Student: This site on a MoaF-like domain-containing protein from Pseudomonadota mixes aromatic and aliphatic side chains with acidic loops and an arginine. How can a nanobody cover the oily surface while satisfying the charges?

The target sequence is MTAIAFPAIGHVFRADYGERVYRVAFDADGKTLRWAPFPAEDFDAAATTETYRSLPIRPGVFMVTWKEADGTTVTHVEDFEHDTVHASITLPDHTFLNLTGSWTRVD

The starting nanobody is QLQLVESGGGLVQAGGSMRLSCAASGTISNYYAGWHRQAPGKQRELVAKIVGRSIYYDDSVKGRFTISRDNTKNTVYLQMNSLKVEDTAVYYCAARKAGYWGTEYWGQGTQVTVSS

Backbone model:
């Protein structure tokens, strides 16, 4: 009965993994996000669009997944209560990355 | 493997101009391209970057430096005008494959020395 709303829809987040920092904007449609690496003065000109799925794990914690045009897969675990993101990324050459960063709303 | 080779560095008087070139060994149209610099005793810093259709400049070089690229020649350029002694550094070309953690490649660097 209870729907757990995905809190990022329509908002912009900063994913900060240290060596790389991204701006991640979730479109109002609940289906697409756009991301760009920092720094970028014109986000719309810099951004790549992805179609994503979100899955509520528990209140305030969501698994967010997408596949990029080159076959890269990205799994985020986005913790809106502790402001963390965990990313598992598989690159087209099968390199497997596991990263943890901060996840903060910036709009 | 993408290889990047910088050229065009050297000695220039303050107020002068210089153009750096970065030749890539392959297609760079699907890469974010940029220039970084490292002055003696300092950390390497981003100077200018092309990400998609967006161009970024560090505040210290805005209005003086211009980044561009020619995808048909697989070459990235940095036009440096109104050079200052503070611009003295080793300049590095970098290219990062587009994507949410694309592989990044670096050139060996070219020295730019601005004399007063």

Tutor: We can compare each mutant with the reference, meaning the best design so far. All structures and binding effects here are computed, and only experiments could confirm them. Numbering runs sequentially along each chain, without an antibody scheme.

Student: The binder's Trp101, in CDR3, touches target Tyr17, Arg20, Tyr22, Ile89, Leu97 and Leu99. Is tyrosine in its place better, worse or the same?

Tutor: Far worse, by prediction. No reliable binding arrangement emerges, so I can only infer that the smaller ring covers this broad patch poorly.

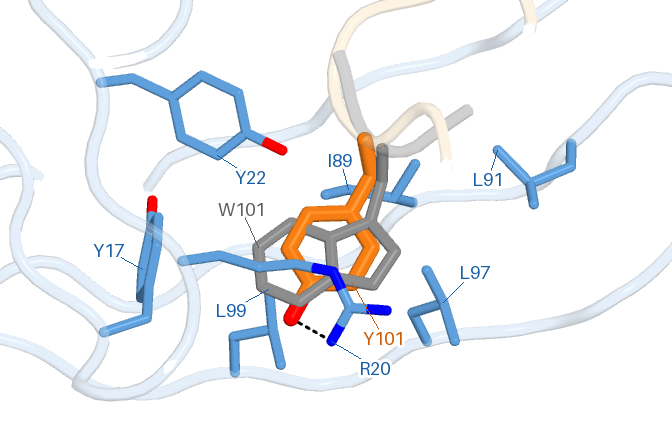
Tyrosine in place of Trp101 near target Tyr17, Tyr22 and Leu97, with the old side chain gray, the new orange and target residues blue. Each close-up shows one of several predicted models, with close polar atoms joined by dashes; the discussion ignores those that don't recur across predictions.

Student: In CDR2, Tyr56 rests against target Pro39 and Glu41. Is the binder improved by alanine there?

Tutor: It appears not; predicted binding worsens greatly. The mutant's placement is uncertain, but a methyl group probably cannot reach the proline as the ring does.

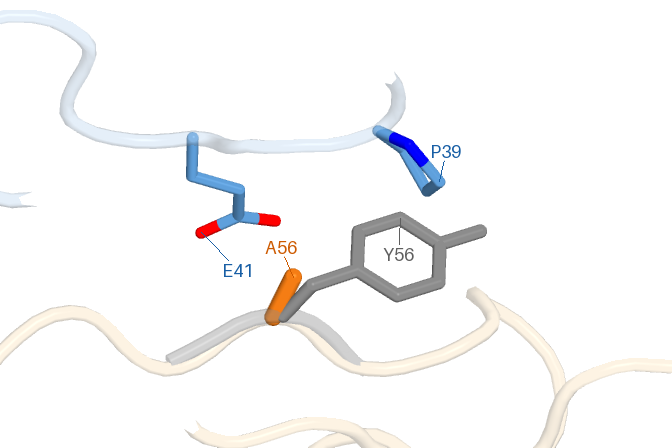
Alanine in place of Tyr56, overlaid on the reference pose beside target Pro39 and Glu41.

Student: Binder Ser54 hydrogen-bonds to the backbone of target Asp42 and touches Ala45 and Ala46. Is leucine in its place an upgrade or a downgrade?

Tutor: A large predicted downgrade, with no dependable complex. Leucine lacks the hydroxyl and may crowd the target's helix.

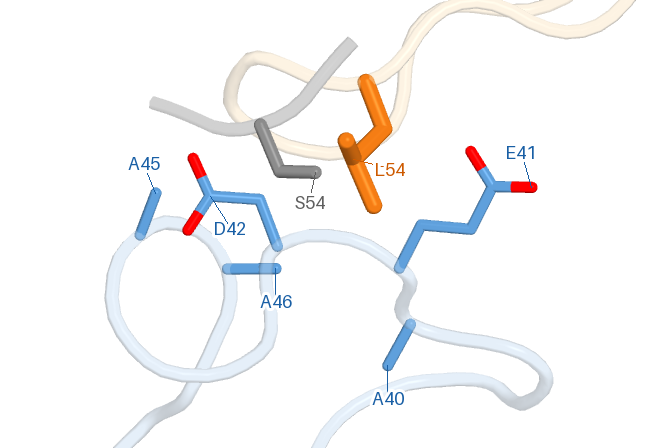
Leucine in place of Ser54, near target Asp42, Ala45 and Ala46.

Student: Binder Tyr100 sits among target Tyr17, Tyr22, Trp35, Trp66, Val74, His76 and Ile89, hydrogen-bonding to Tyr17 and His76. Is aspartate there favourable?

Tutor: No, strongly unfavourable in the model, and the new contacts are unresolved. Putting a short, charged side chain into an aromatic pocket is probably costly.

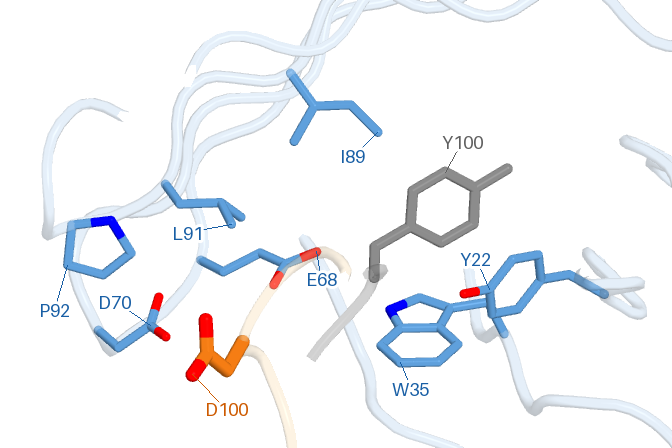
Aspartate in place of Tyr100, overlaid on the reference pose near target Tyr22, Trp35 and Glu68.

Student: The binder's Val51 lies against target Pro37 and Ala46. Gain, loss or no change from serine in its place?

Tutor: A large computed loss. No trustworthy structure results, though those nonpolar neighbours presumably suit valine's methyl groups better than a hydroxyl.

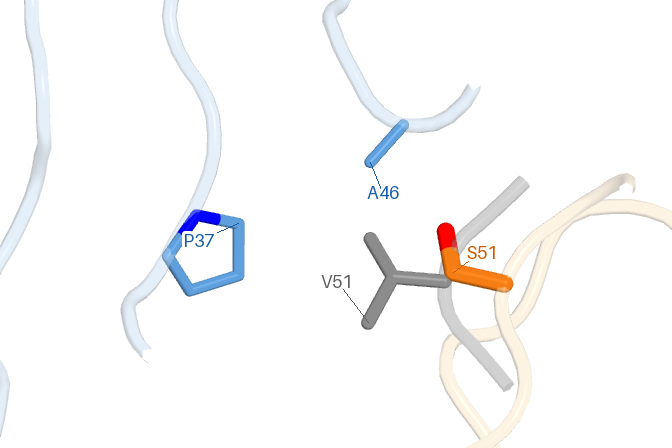
Serine in place of Val51, near target Pro37 and Ala46.

Student: In CDR1, Tyr32 touches target Pro37. Up, down or flat: binding with valine there?

Tutor: Sharply down, the prediction says, without settling how the mutant sits. Valine may be too short, and it offers the proline no aromatic face.

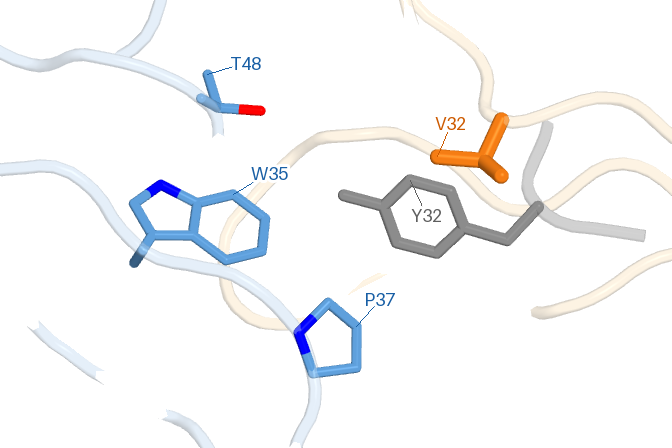
Valine in place of Tyr32, near target Trp35, Pro37 and Thr48.

Student: Is proline in place of binder Trp101, which covers the patch around target Leu97, better, worse or the same?

Tutor: Predicted to be much worse, with no convincing fit. Proline removes the indole and restricts the backbone, and either could matter.

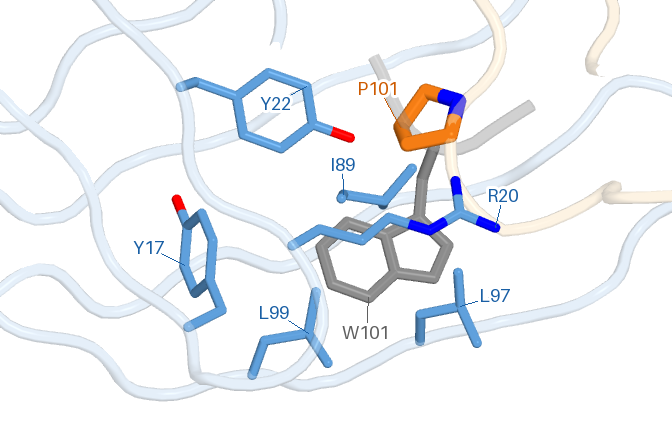
Proline in place of Trp101, overlaid on the reference pose near target Tyr22, Ile89 and Leu97.

Student: Is the binder improved by tyrosine in place of Ser54, the partner of target Asp42's backbone?

Tutor: It appears not; modelled binding falls steeply and the geometry is uncertain. Tyrosine keeps a hydroxyl, but probably holds it too far out to make the same bond.

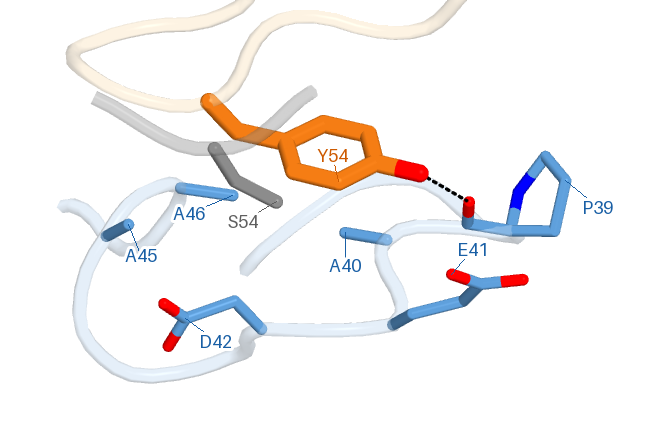
Tyrosine in place of Ser54, near target Glu41, Asp42 and Ala45.

Student: Take asparagine in place of binder Tyr100, which bonds to target Tyr17 and His76. Upgrade or downgrade?

Tutor: A severe predicted downgrade, with no reliable placement. Asparagine is neutral, so charge alone seems unlikely to explain the aspartate result. Both lack the ring and its reach.

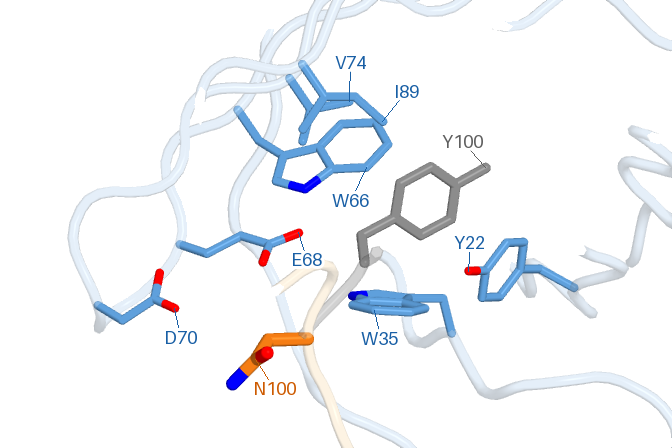
Asparagine in place of Tyr100, near target Trp35, Trp66 and Val74.

Student: Is methionine in place of binder Tyr32, against target Pro37, a favourable swap?

Tutor: No, it is computed to be very unfavourable, leaving the complex ill defined. A longer, flexible hydrophobic chain apparently cannot stand in for the flat ring either.

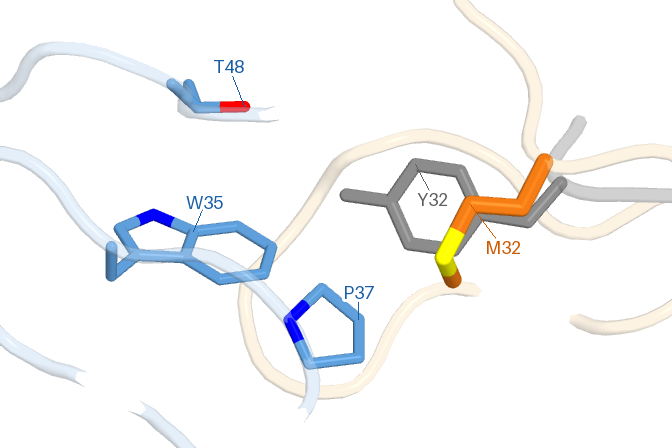
Methionine in place of Tyr32, near target Trp35 and Pro37.

Student: Gain, loss or no change from phenylalanine in place of binder Tyr56, beside target Pro39 and Glu41?

Tutor: A predicted loss, though milder than with alanine. The ring keeps both contacts, and binder Tyr32 gains one with target Trp35. The hydroxyl seems useful, but the contacts do not explain why.

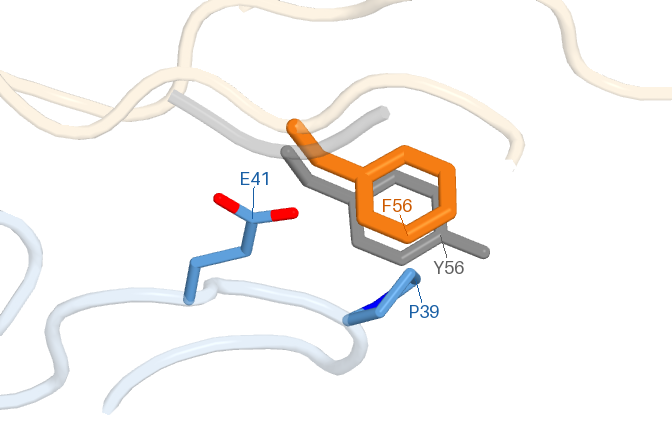
Phenylalanine in place of Tyr56, beside target Pro39 and Glu41.

Student: In CDR3, Arg96 lies against target Arg20, their positive charges close together. Up, down or flat with glutamate in place of Arg96?

Tutor: Far up, by prediction, and this mutant becomes the reference. Glu96 forms a salt bridge with Arg20, and the backbone of binder Trp101 gains a hydrogen bond to target Tyr22. Turning repulsion into attraction is the likely reason.

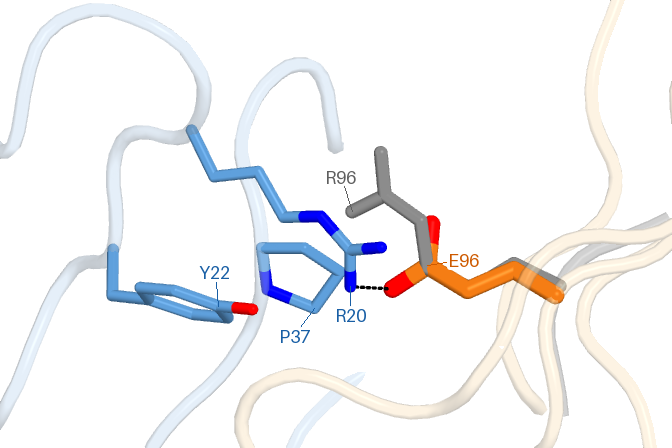
Glutamate in place of Arg96, near target Arg20 and Tyr22.

Student: Binder Gly99 only grazes target Trp35 and Glu68. With Glu96 kept, is serine in place of Gly99 better, worse or the same?

Tutor: Better in the model, so the reference now carries both swaps. Ser99 hydrogen-bonds to target Asp70, probably helping by giving that acidic loop a donor where glycine has no side chain.

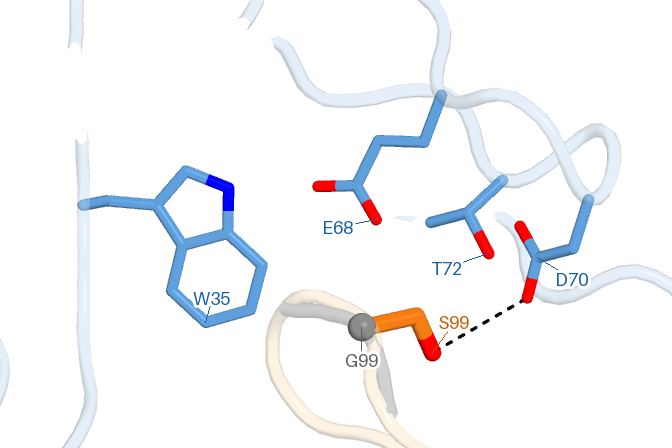
Serine in place of Gly99, near target Trp35, Glu68 and Asp70.

Student: The reference's Tyr32 now touches both Trp35 and Pro37 on the target. Is the binder improved by isoleucine there?

Tutor: It appears not; expected binding worsens greatly. Isoleucine keeps Pro37 but loses Trp35, while binder Lys49 picks up target Pro39. Together with valine and methionine, this suggests that hydrophobicity without tyrosine's shape is insufficient.

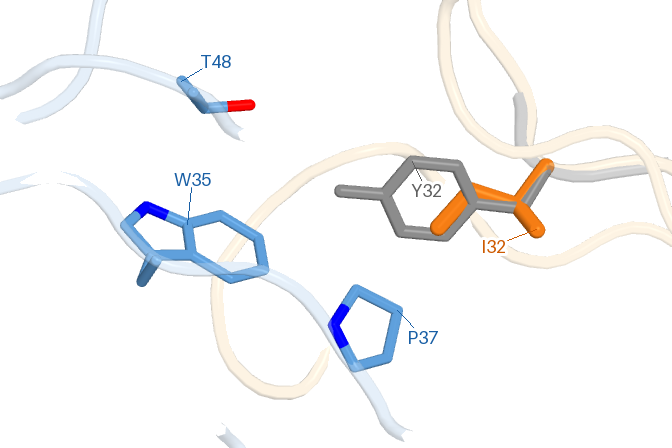
Isoleucine in place of Tyr32, near target Trp35 and Pro37.

Student: Binder Ser54 now bonds to the backbones of target Glu41 and Asp42. Is glutamate in its place an upgrade or a downgrade?

Tutor: A large modelled downgrade. Glutamate keeps those bonds and touches more of the loop, but brings its charge near Glu41. Binder Leu46 also loses target Pro39, while binder Lys97 gains packing against target Asp70. Repulsion plausibly outweighs the added contact.

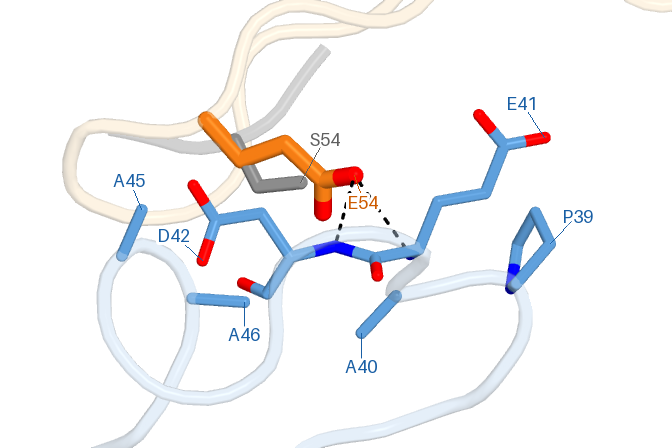
Glutamate in place of Ser54, near target Ala40, Glu41 and Asp42.

Student: Is arginine favourable in place of binder Tyr56, which in this reference rests on target Pro39?

Tutor: No, it is predicted to be unfavourable. Arginine touches Pro39 and Glu41 without forming a salt bridge. Binder Leu46 loses Pro39 and binder Ser54 loses its hold on target Asp42, so the cost may lie in disturbed neighbours.

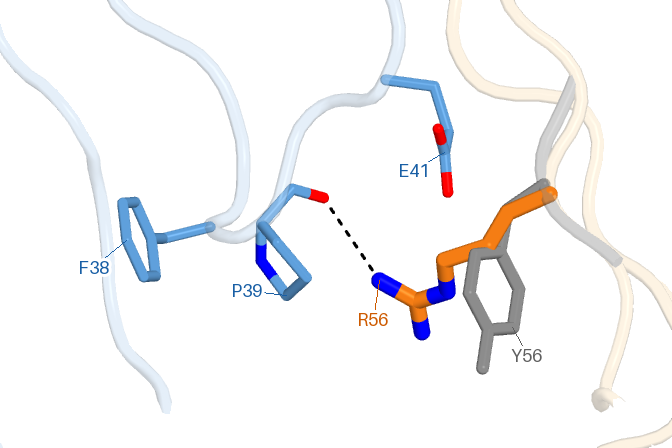
Arginine in place of Tyr56, near target Phe38, Pro39 and Glu41.

Student: Gain, loss or no change from serine in place of binder Tyr100, in the pocket lined by target Trp35, Trp66 and His76?

Tutor: A heavy predicted loss, with no credible arrangement. Serine's hydroxyl probably falls short of tyrosine's partners and leaves the pocket unfilled.

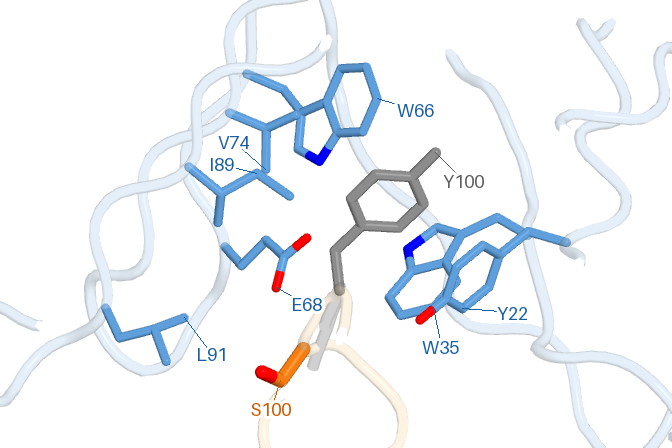
Serine in place of Tyr100, near target Tyr22, Trp35 and Trp66.

Student: Binder Trp101 now touches target Glu19 as well as its original patch. Up, down or flat with glutamine there?

Tutor: Far down, as computed, and the contacts cannot be assigned with confidence. Glutamine can donate a hydrogen bond as indole does, but presumably lacks the nonpolar area needed.

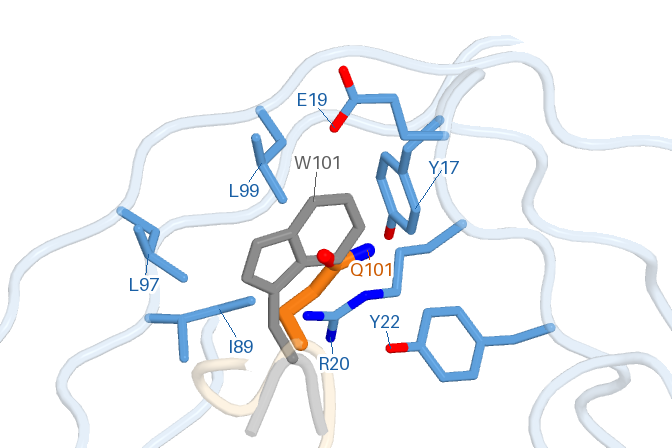
Glutamine in place of Trp101, near target Glu19, Tyr22 and Leu97.

Student: The backbone of binder Gly102 hydrogen-bonds to target Arg20. Is tyrosine in its place better, worse or the same?

Tutor: Much worse by prediction, with no dependable structure. The loop may need glycine's flexibility, or simply have no room for a ring.

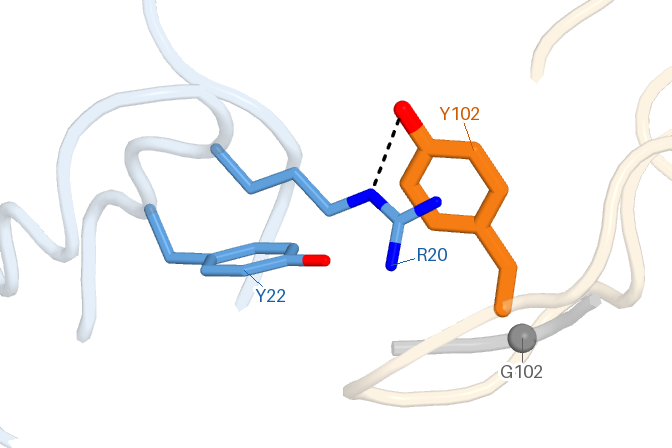
Tyrosine in place of Gly102, near target Arg20 and Tyr22.

Student: Which design comes out best overall?

Tutor: The one with glutamate in place of Arg96 and serine in place of Gly99. It is predicted to bind far better than the start, with a confidently modelled interface that also includes a salt bridge from binder Lys97 to target Asp70.

Its sequence is QLQLVESGGGLVQAGGSMRLSCAASGTISNYYAGWHRQAPGKQRELVAKIVGRSIYYDDSVKGRFTISRDNTKNTVYLQMNSLKVEDTAVYYCAAEKASYWGTEYWGQGTQVTVSS

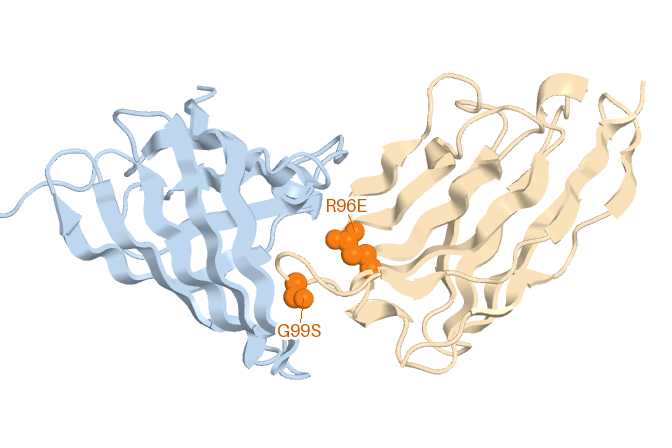
The whole final complex, with the target pale blue, the binder pale orange and the changed side chains, Glu96 and Ser99, as orange spheres.

Student: So what does this target want from a binder?

Tutor: The predictions favour large aromatics in CDR3: Tyr100 to fill the pocket and bond to target Tyr17 and His76, and Trp101 to cover the adjoining patch. Around them, they favour matched polar partners, with Glu96 facing target Arg20 and Ser99 facing target Asp70, and glycine kept at position 102.

In the other binder loops, they favour Tyr32, Val51 and Tyr56 against the target's prolines, and a small hydroxyl at position 54 to meet the target's backbone. They argue against shrinking those aromatics or removing the hydroxyl of Tyr56, adding bulk at positions 54 or 102, and placing like charges beside target Arg20 or Glu41.